The target was a bacterial protein containing a DUF4258 domain, and the binder was an antibody Fv.

Target sequence: MGTEPLGRISTDEILAVLDAGEIIEEYPEDVPYSSCLIFGYARQQRPLHIVCAPVLDEGRLIIITVYQPDPTRWEADWRRRKLR

Starting design: VH: QVQLQQSDAELVKPGASVKISCKASGYTFTILAMHWVKQKPEQGLEWIGYIFLFPSQTKYNEKFKGKATLTADKSSSTAYMQLNSLTSEDSAVYFCKMSSPHYWGQGTTLTVSS VL: DIVMTQSQKFMSTSLGNRVSVTCKASQNVGKYVAWFQQKPGQSPKTLIYSASTRHSGVPDRFTGSGSGTDFTLTINNVQSEDLAEYFCQQSGGFRVTFGGGTKLEIK

The two are predicted to dock like this:
């Protein structure tokens, strides 16, 4: 993972958001797997976005990317994109 | 041997709620998604939704939003489906099914009778 | 929703024959199709997943094929215990849908 505000994103932060987070967008046309965007707070109220692909037939969850959402692109709730 | 053991058959009155359980056993624990499926007599299979035990994420068939609530207990490898505001249309056999490995529960018969 | 169509509701065959059950998806679902067998009075059992992978304990005479929109379950050397209803299922997106089923009769 890259450097983000509040430092690097840890494995523990990723697991916390995967466990308690919420799917806020779906990308059914993504290849090779349909993917979704999960939002949640890691420790210290750090907002994280995780793009992942649940492969139901294989019982797997593939993590594609993890980042702290950009406040210039996302509303303050971190769930709604700014319209512009 | 992997087994999905569902709770016993239920006979309930209209307007009530029930909670059906599905326990996975005989399997070294892994993260799994559990599906719930409805089958009325002599009819096909209808997908209700799934729940991942980790992450604790759910997805519902729109037809069952408000009717069904899916929950899980990771420590006991048990998934639950609660059905609310029961009517005779909810009388069916309900199955749980693992996404992978692809095992089915034995079914739980729900009868809603006035 | 992605519709899974099994165009034949009933099929009849004889012991030892080869039979093919077909399933069409309304849009591309990749390889994410499973096949289930349900005998009268029983819960479904998984035969095939990921289009062509046999589930544990499934005899070699059951084979699955296809990708994209057209899928086939083939039963070679049909046995009397194959009297059942056969369902396809897609899980290529975040939603699961089932085909309507094909009942196989053995003469």
């Amino acid at each position: 993972m890259g450097t983000e505000p509040l430092g690097r994103i840890s494995t523990d932060e990723i697991l916390a958001v995967l466990d308690a987070g919420e799917i806020i967008e779906e990308y059914p046309e993504d290849v090779p797997y349909s993917s979704c965007l999960i939002f949640g707070y890691a420790r210290q109220q750090r907002p994280l976005h995780i793009v992942c692909a649940p492969v139901l037939d294989e019982g797997r969850l593939i993590i594609i990317t993890v980042y702290q959402p950009d406040p210039t692109r996302w509303e303050a709730d971190w769930r709604r994109r700014k319209l512009r | 041997q992997v087994q999905l053991q569902q709770s016993d058959a239920e006979l309930v009155k209209p307007g009530a709620s029930v909670k059906i359980s599905c326990k996975a056993s005989g399997y070294t624990f892994t993260i799994l998604a559990m599906h719930w499926v409805k089958q009325k007599p002599e009819q096909g299979l209808e997908w209700i939704g799934y729940i991942f035990l980790f992450p604790s994420q759910t997805k519902y068939n729109e037809k069952f939003k408000g009717k069904a609530t899916l929950t899980a207990d990771k420590s006991s490898s048990t998934a639950y489906m609660q059905l609310n505001s029961l009517t005779s249309e909810d009388s069916a056999v309900y199955f749980c099914k693992m996404s992978s490995p692809h095992y089915w529960g034995q079914g739980t018969t729900l009868t809603v009778s006035s | 929703d992605i519709v899974m169509t099994q165009s034949q509701k009933f099929m009849s065959t004889s012991l030892g024959n080869r039979v093919s059950v077909t399933c069409k998806a309304s849009q591309n679902v990749g390889k994410y199709v499973a096949w289930f067998q349900q005998k009268p009075g029983q819960s479904p059992k998984t035969l095939i997943y990921s289009a062509s992978t046999r589930h544990s304990g499934v005899p070699d005479r059951f084979t699955g094929s296809g990708s994209g929109t057209d899928f086939t379950l083939t039963i070679n050397n049909v046995q009397s215990e194959d009297l059942a209803e056969y369902f396809c299922q897609q899980s290529g997106g975040f939603r699961v849908t089932f085909g309507g089923g094909t009942k196989l009769e053995i003469k």

The site spanned helices, strands and loops, mixing hydrophobic residues such as Ile23, Pro54 and Leu56 with the acidic Asp19, Glu26, Asp57 and Glu58. Numbering runs sequentially along each chain. Antibody residues carry a VH or VL label, and unlabelled residues belong to the target. All structures and binding effects came from computation, not experiment. Each variant was built on and compared with the working design, the best one so far.

The first variant was VH A33T + VH S56N + VL S91P. VH Ala33 had grazed Leu56, VH Ser56 had made a backbone-to-backbone hydrogen bond with Asp19, and VL Ser91 had brushed Leu56 and Asp57. It ranked worse, with no reliable binding geometry. Proline may have distorted CDR-L3, though any of the three substitutions could have been responsible.

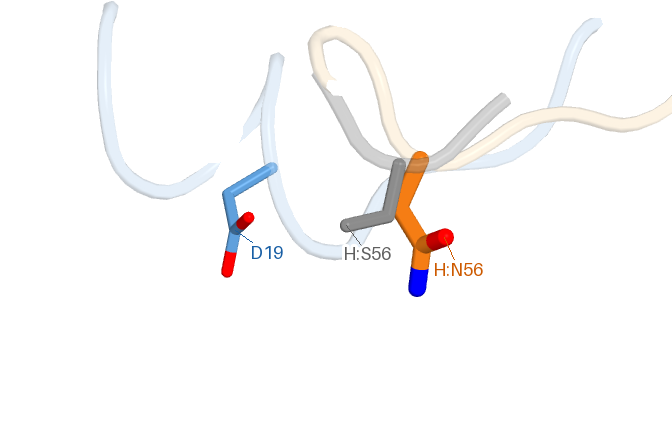
VH S56N near Asp19, with the old side chain gray, the new one orange and the target blue. The close-ups each come from a single predicted structure, whose polar contacts are dashed; the discussion ignores those that don't recur across predictions.

In VH H35T + VH F52E + VH P55S, the histidine had lain at the edge of Leu56, the phenylalanine against Pro54 and Leu56, and the proline against Leu18. Predicted affinity decreased sharply, and the model could not place the antibody with confidence. A carboxylate probably suited this hydrophobic patch poorly, especially with acidic residues around it.

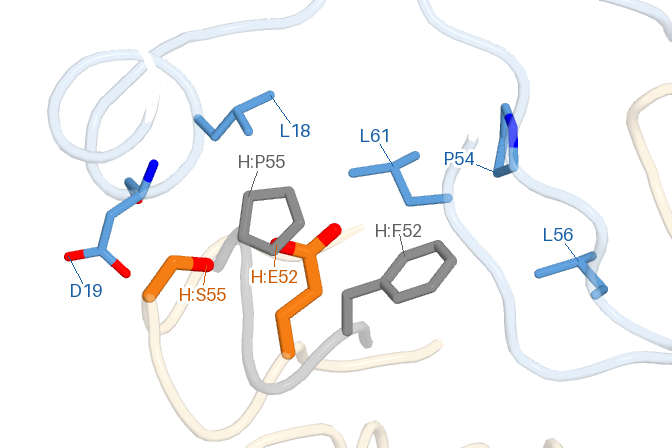
VH F52E + VH P55S, overlaid on the earlier pose, with Leu18, Asp19, Pro54, Leu56 and Leu61.

VH S56E + VL G30Y + VL G92S replaced the serine bonded to Asp19, a CDR-L1 glycine without lasting contacts, and a CDR-L3 glycine just reaching Ser34. Predicted binding was greatly improved, and this became the working design. VL Tyr30 rested on Val31, while VH Glu56 and VL Ser92 made no persistent contact. The antibody also shifted, bringing VH Leu32 against Leu56, Gly59 and Arg60, while VH Tyr50 left Leu56, VH Pro55 left Leu18, and VH Ser99 lost its hydrogen bond to the Leu56 backbone. The added nonpolar packing may explain the gain, but no single substitution could be credited.

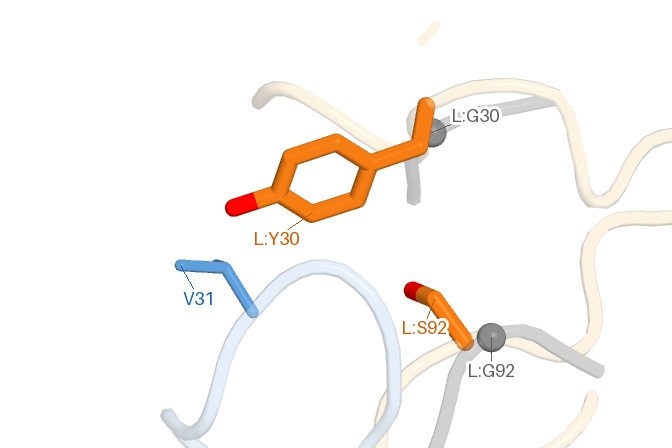
VL G30Y + VL G92S with Val31.

Next came VH F52S + VH F54M + VL Y32R. VH Phe52 had nestled among Ile23, Pro54, Leu56 and Leu61, and VH Phe54 had touched Asp19. VL Tyr32 had leaned on Tyr33 and hydrogen-bonded to the Pro32 backbone. The variant ranked far worse and had no dependable placement. Removing three aromatic rings, particularly that of VH Phe52, probably cost too much packing.

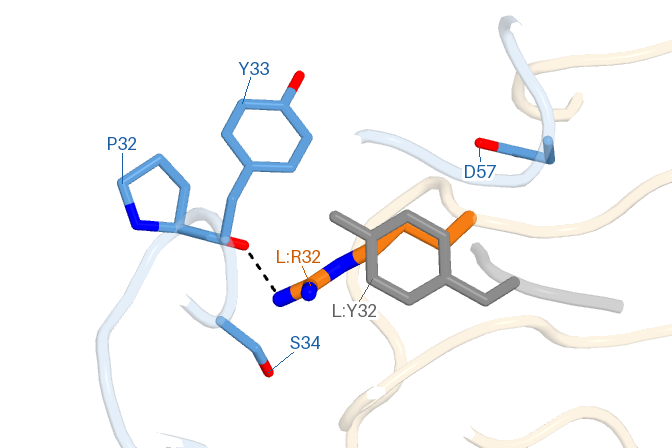
VL Y32R with Pro32, Tyr33, Ser34 and Asp57.

VH F54V + VL Y32S again changed the rings beside Asp19 and Tyr33. Predicted affinity decreased steeply. VH Val54 settled against Leu18, and VL Ser32 only skimmed Asp57. VH Tyr50 regained Leu56, but VH Ala33 lost it, and both VH Leu32 and VH Phe52 lost Leu61. Looser packing on these target leucines was a plausible cause.

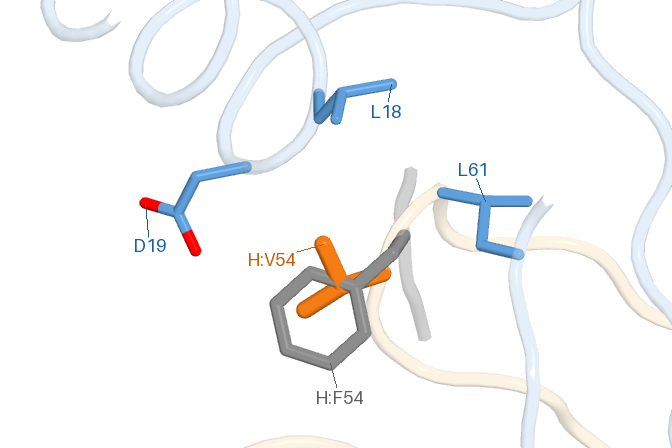
VH F54V with Leu18, Asp19 and Leu61.

VH L53H + VL Y32S paired the same tyrosine substitution with one at a CDR-H2 leucine that had no regular target contact. It ranked better and became the working design. VH His53 only grazed Leu18, as VL Ser32 did Asp57. Elsewhere, VH Tyr50 returned to Leu56 and VL Ser50 hydrogen-bonded to Glu58, perhaps outweighing the lost hydrogen bonds from VH Lys74 and VH Ser100 to the backbones of Asp19 and Gly59. VL Tyr32 was therefore dispensable here, suggesting that VH F54V had driven the previous loss, unless VH His53 compensated for the missing ring.

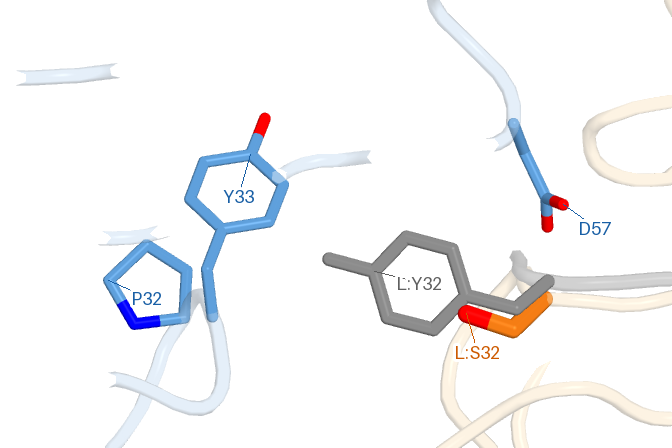
VL Y32S with Pro32, Tyr33 and Asp57.

VH L32I + VH S100N + VL Y49T altered a leucine lying across Leu56, Gly59, Arg60 and Leu61, a CDR-H3 serine skirting Leu56 through Gly59, and a framework tyrosine just reaching Asp57. Predicted binding was greatly reduced, and the complex was poorly defined. Isoleucine's branch near the backbone or asparagine's extra bulk may have disturbed the fit.

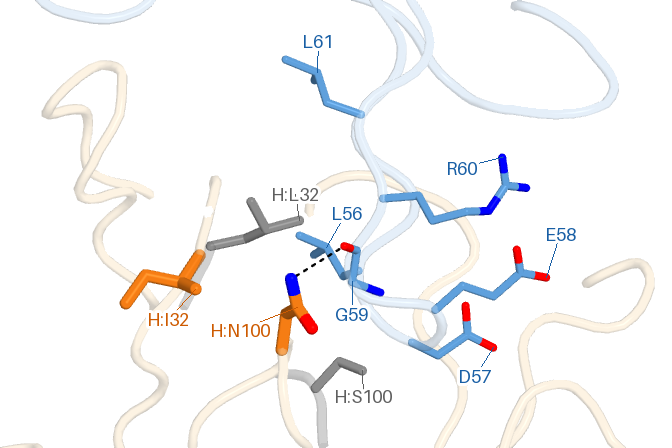
VH S100N + VH L32I with Leu56 through Leu61.

In VL Y49E + VL F94N, the tyrosine had lightly touched Asp57, while the phenylalanine had covered Glu26, Pro28, Ser34, Ser35 and Pro54. This ranked far worse, with no clear binding mode. Asparagine probably could not replace the ring's broad surface, and glutamate risked repelling Asp57.

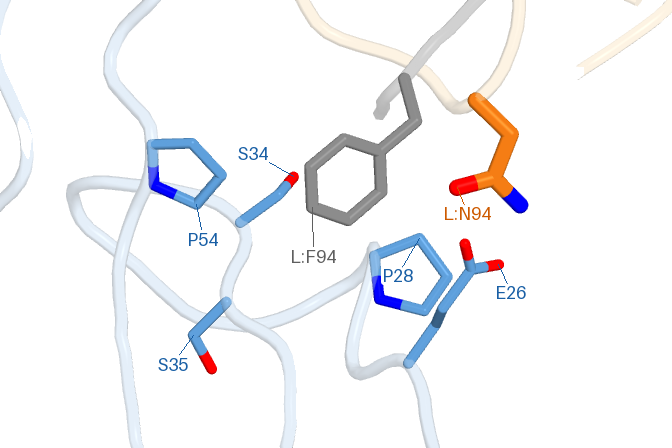
VL F94N, overlaid on the earlier pose, with Glu26, Pro28, Ser34, Ser35 and Pro54.

VL Y30L + VL S32D + VL Y49W changed the tyrosine on Val31 and two residues on the fringe of Asp57. There was a large decrease in predicted affinity, and the antibody's position became uncertain. Another acid near Asp57 was one suspect, alongside reduced coverage of Val31 and tryptophan's bulk.

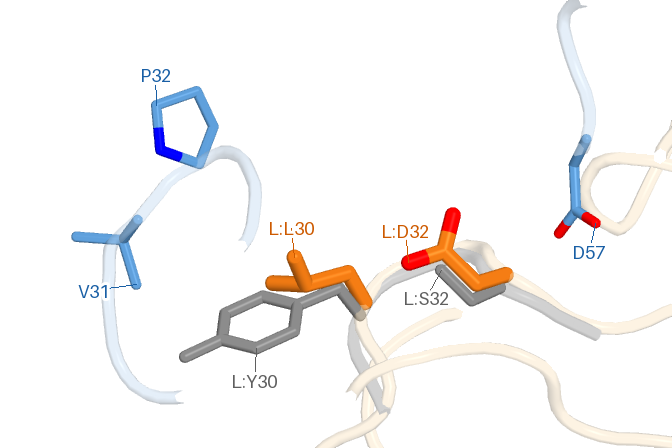
VL S32D + VL Y30L, overlaid on the earlier pose, with Val31, Pro32 and Asp57.

VH L32I + VH K59L + VL S50A replaced the leucine spanning Leu56 and Gly59 through Leu61, a lysine salt-bridged to Glu26, and the serine bonded to Glu58. It ranked far worse and yielded no trustworthy complex. Leucine and alanine side chains cannot hydrogen-bond, so both glutamates probably lost their partners.

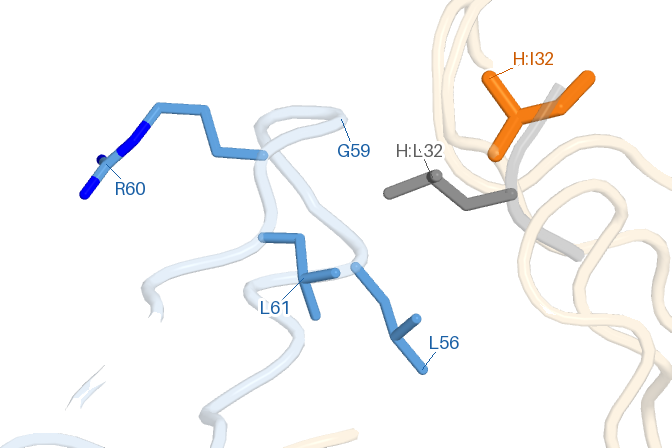
VH L32I with Leu56, Gly59, Arg60 and Leu61.

In VH F54W + VH S99T, the phenylalanine had by then been resting on Leu61, and the serine on Leu56. Predicted binding was strongly reduced. VH Thr99 kept Leu56, but VH Trp54 lay against Leu18 and Asp19, and VH Leu32 lost Gly59, Arg60 and Leu61. As with valine at VH position 54, the loss coincided with poorer coverage of Leu61, suggesting that shape mattered beyond hydrophobicity.

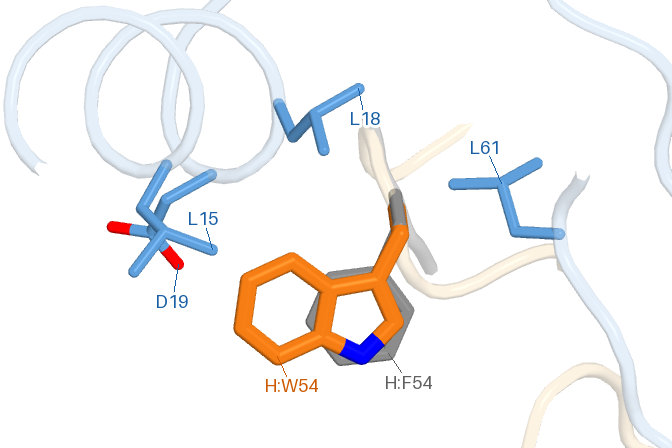
VH F54W with Leu15, Leu18, Asp19 and Leu61.

VH P55S + VH S99W exchanged a proline now tucked against Gly21, Glu22, Ile23 and Ile38, together with the serine on Leu56. The variant ranked far worse, without a credible docking arrangement. Serine may have loosened CDR-H2, or tryptophan may have crowded Leu56.

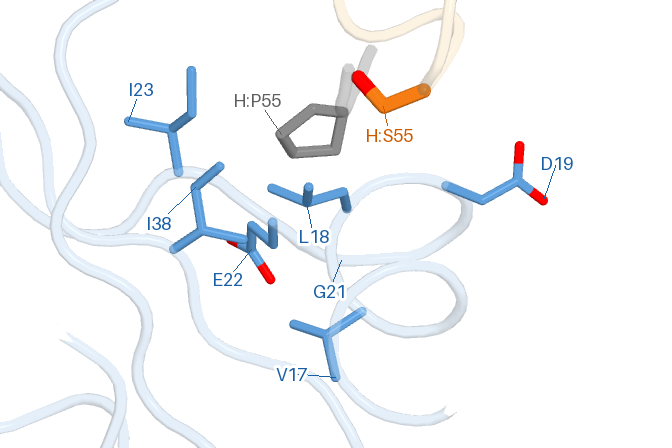
VH P55S with Val17, Leu18, Asp19, Gly21, Glu22, Ile23 and Ile38.

VH F54Y + VH S100T added a hydroxyl to the ring on Leu61 and a methyl to the serine bordering Leu56 through Gly59. Predicted affinity decreased markedly, and no convincing complex emerged. Such small additions hinted at a tight fit, although the contacts did not reveal which was responsible.

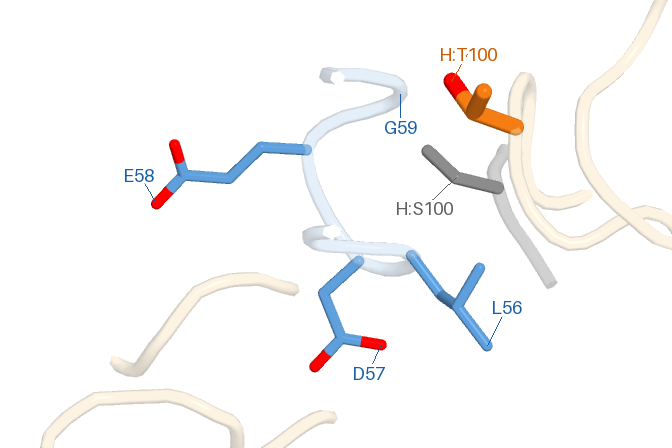
VH S100T with Leu56, Asp57, Glu58 and Gly59.

VH L32S + VH M34I + VH Q57L changed the leucine over Leu56 and Gly59 through Leu61, a methionine without stable target contacts, and a glutamine that touched Ile23 and hydrogen-bonded to Glu26. It ranked worse. Neither VH Ser32 nor VH Ile34 engaged the target, and VH Leu57 kept only Ile23. VH Ala33 lost Leu56, VH Phe52 lost Ile23, and VH Pro55 lost Gly21. However, VH Ile31 took over Gly59, Arg60 and Leu61, which may have cushioned the loss.

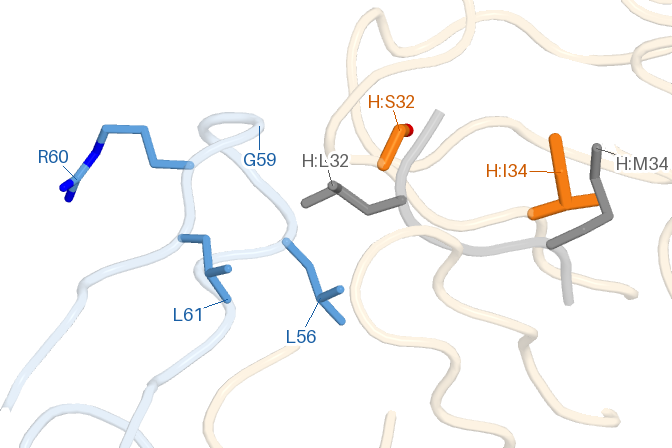
VH L32S + VH M34I with Leu56, Gly59, Arg60 and Leu61.

VH S100L + VL S32L replaced two serines, one skirting Leu56 through Gly59 and the other brushing Asp57. Predicted binding was much reduced, and the placement was unreliable. Leucines may have crowded this acidic stretch or shielded it from water without offering hydrogen bonds.

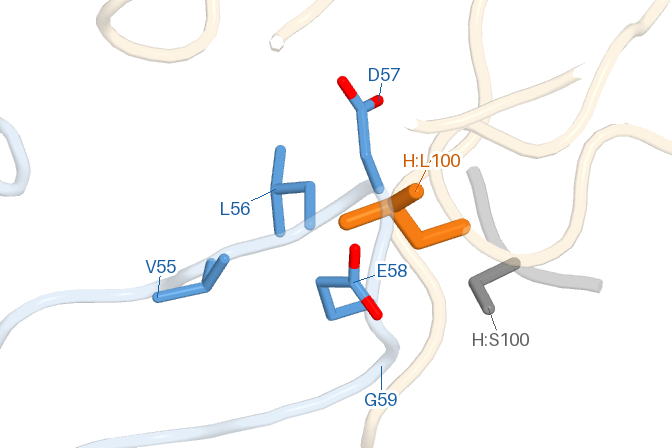
VH S100L, overlaid on the earlier pose, with Val55 through Gly59.

The best design overall carried VH L53H + VH S56E + VL G30Y + VL Y32S + VL G92S. It ranked far better than the start, with moderate confidence in its predicted interface.

Final design: VH: QVQLQQSDAELVKPGASVKISCKASGYTFTILAMHWVKQKPEQGLEWIGYIFHFPEQTKYNEKFKGKATLTADKSSSTAYMQLNSLTSEDSAVYFCKMSSPHYWGQGTTLTVSS VL: DIVMTQSQKFMSTSLGNRVSVTCKASQNVYKSVAWFQQKPGQSPKTLIYSASTRHSGVPDRFTGSGSGTDFTLTINNVQSEDLAEYFCQQSSGFRVTFGGGTKLEIK

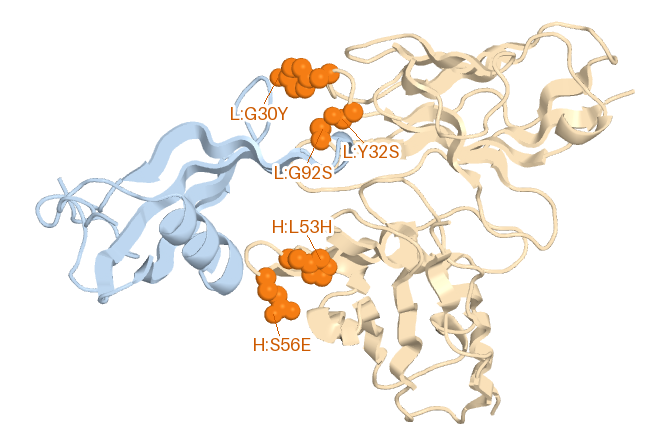
The final complex, with the target pale blue, the antibody pale orange and substituted side chains as orange spheres.

The predictions favored closely fitted nonpolar packing around Ile23, Pro54, Leu56 and Leu61, supplied chiefly by VH Leu32, Tyr50, Phe52, Phe54 and Pro55. Aromatic rings at VL Tyr30 and Phe94 extended the interface to Val31 and the surface around Pro28 and Ser35. The target's acids were met by lysines or hydrogen-bond donors: VH Lys74 at Asp19, VH Gln57 and Lys59 at Glu26, VH His102 and VL Ser91 at Asp57, and VL Ser50 at Glu58.

Although the substitutions were tested only in combination, the predictions argued against replacing VH Phe52, VH Phe54 or VL Phe94, enlarging VH Ser99 or Ser100, removing the polar partners of Glu26 and Glu58, or placing negative charge beside Asp57.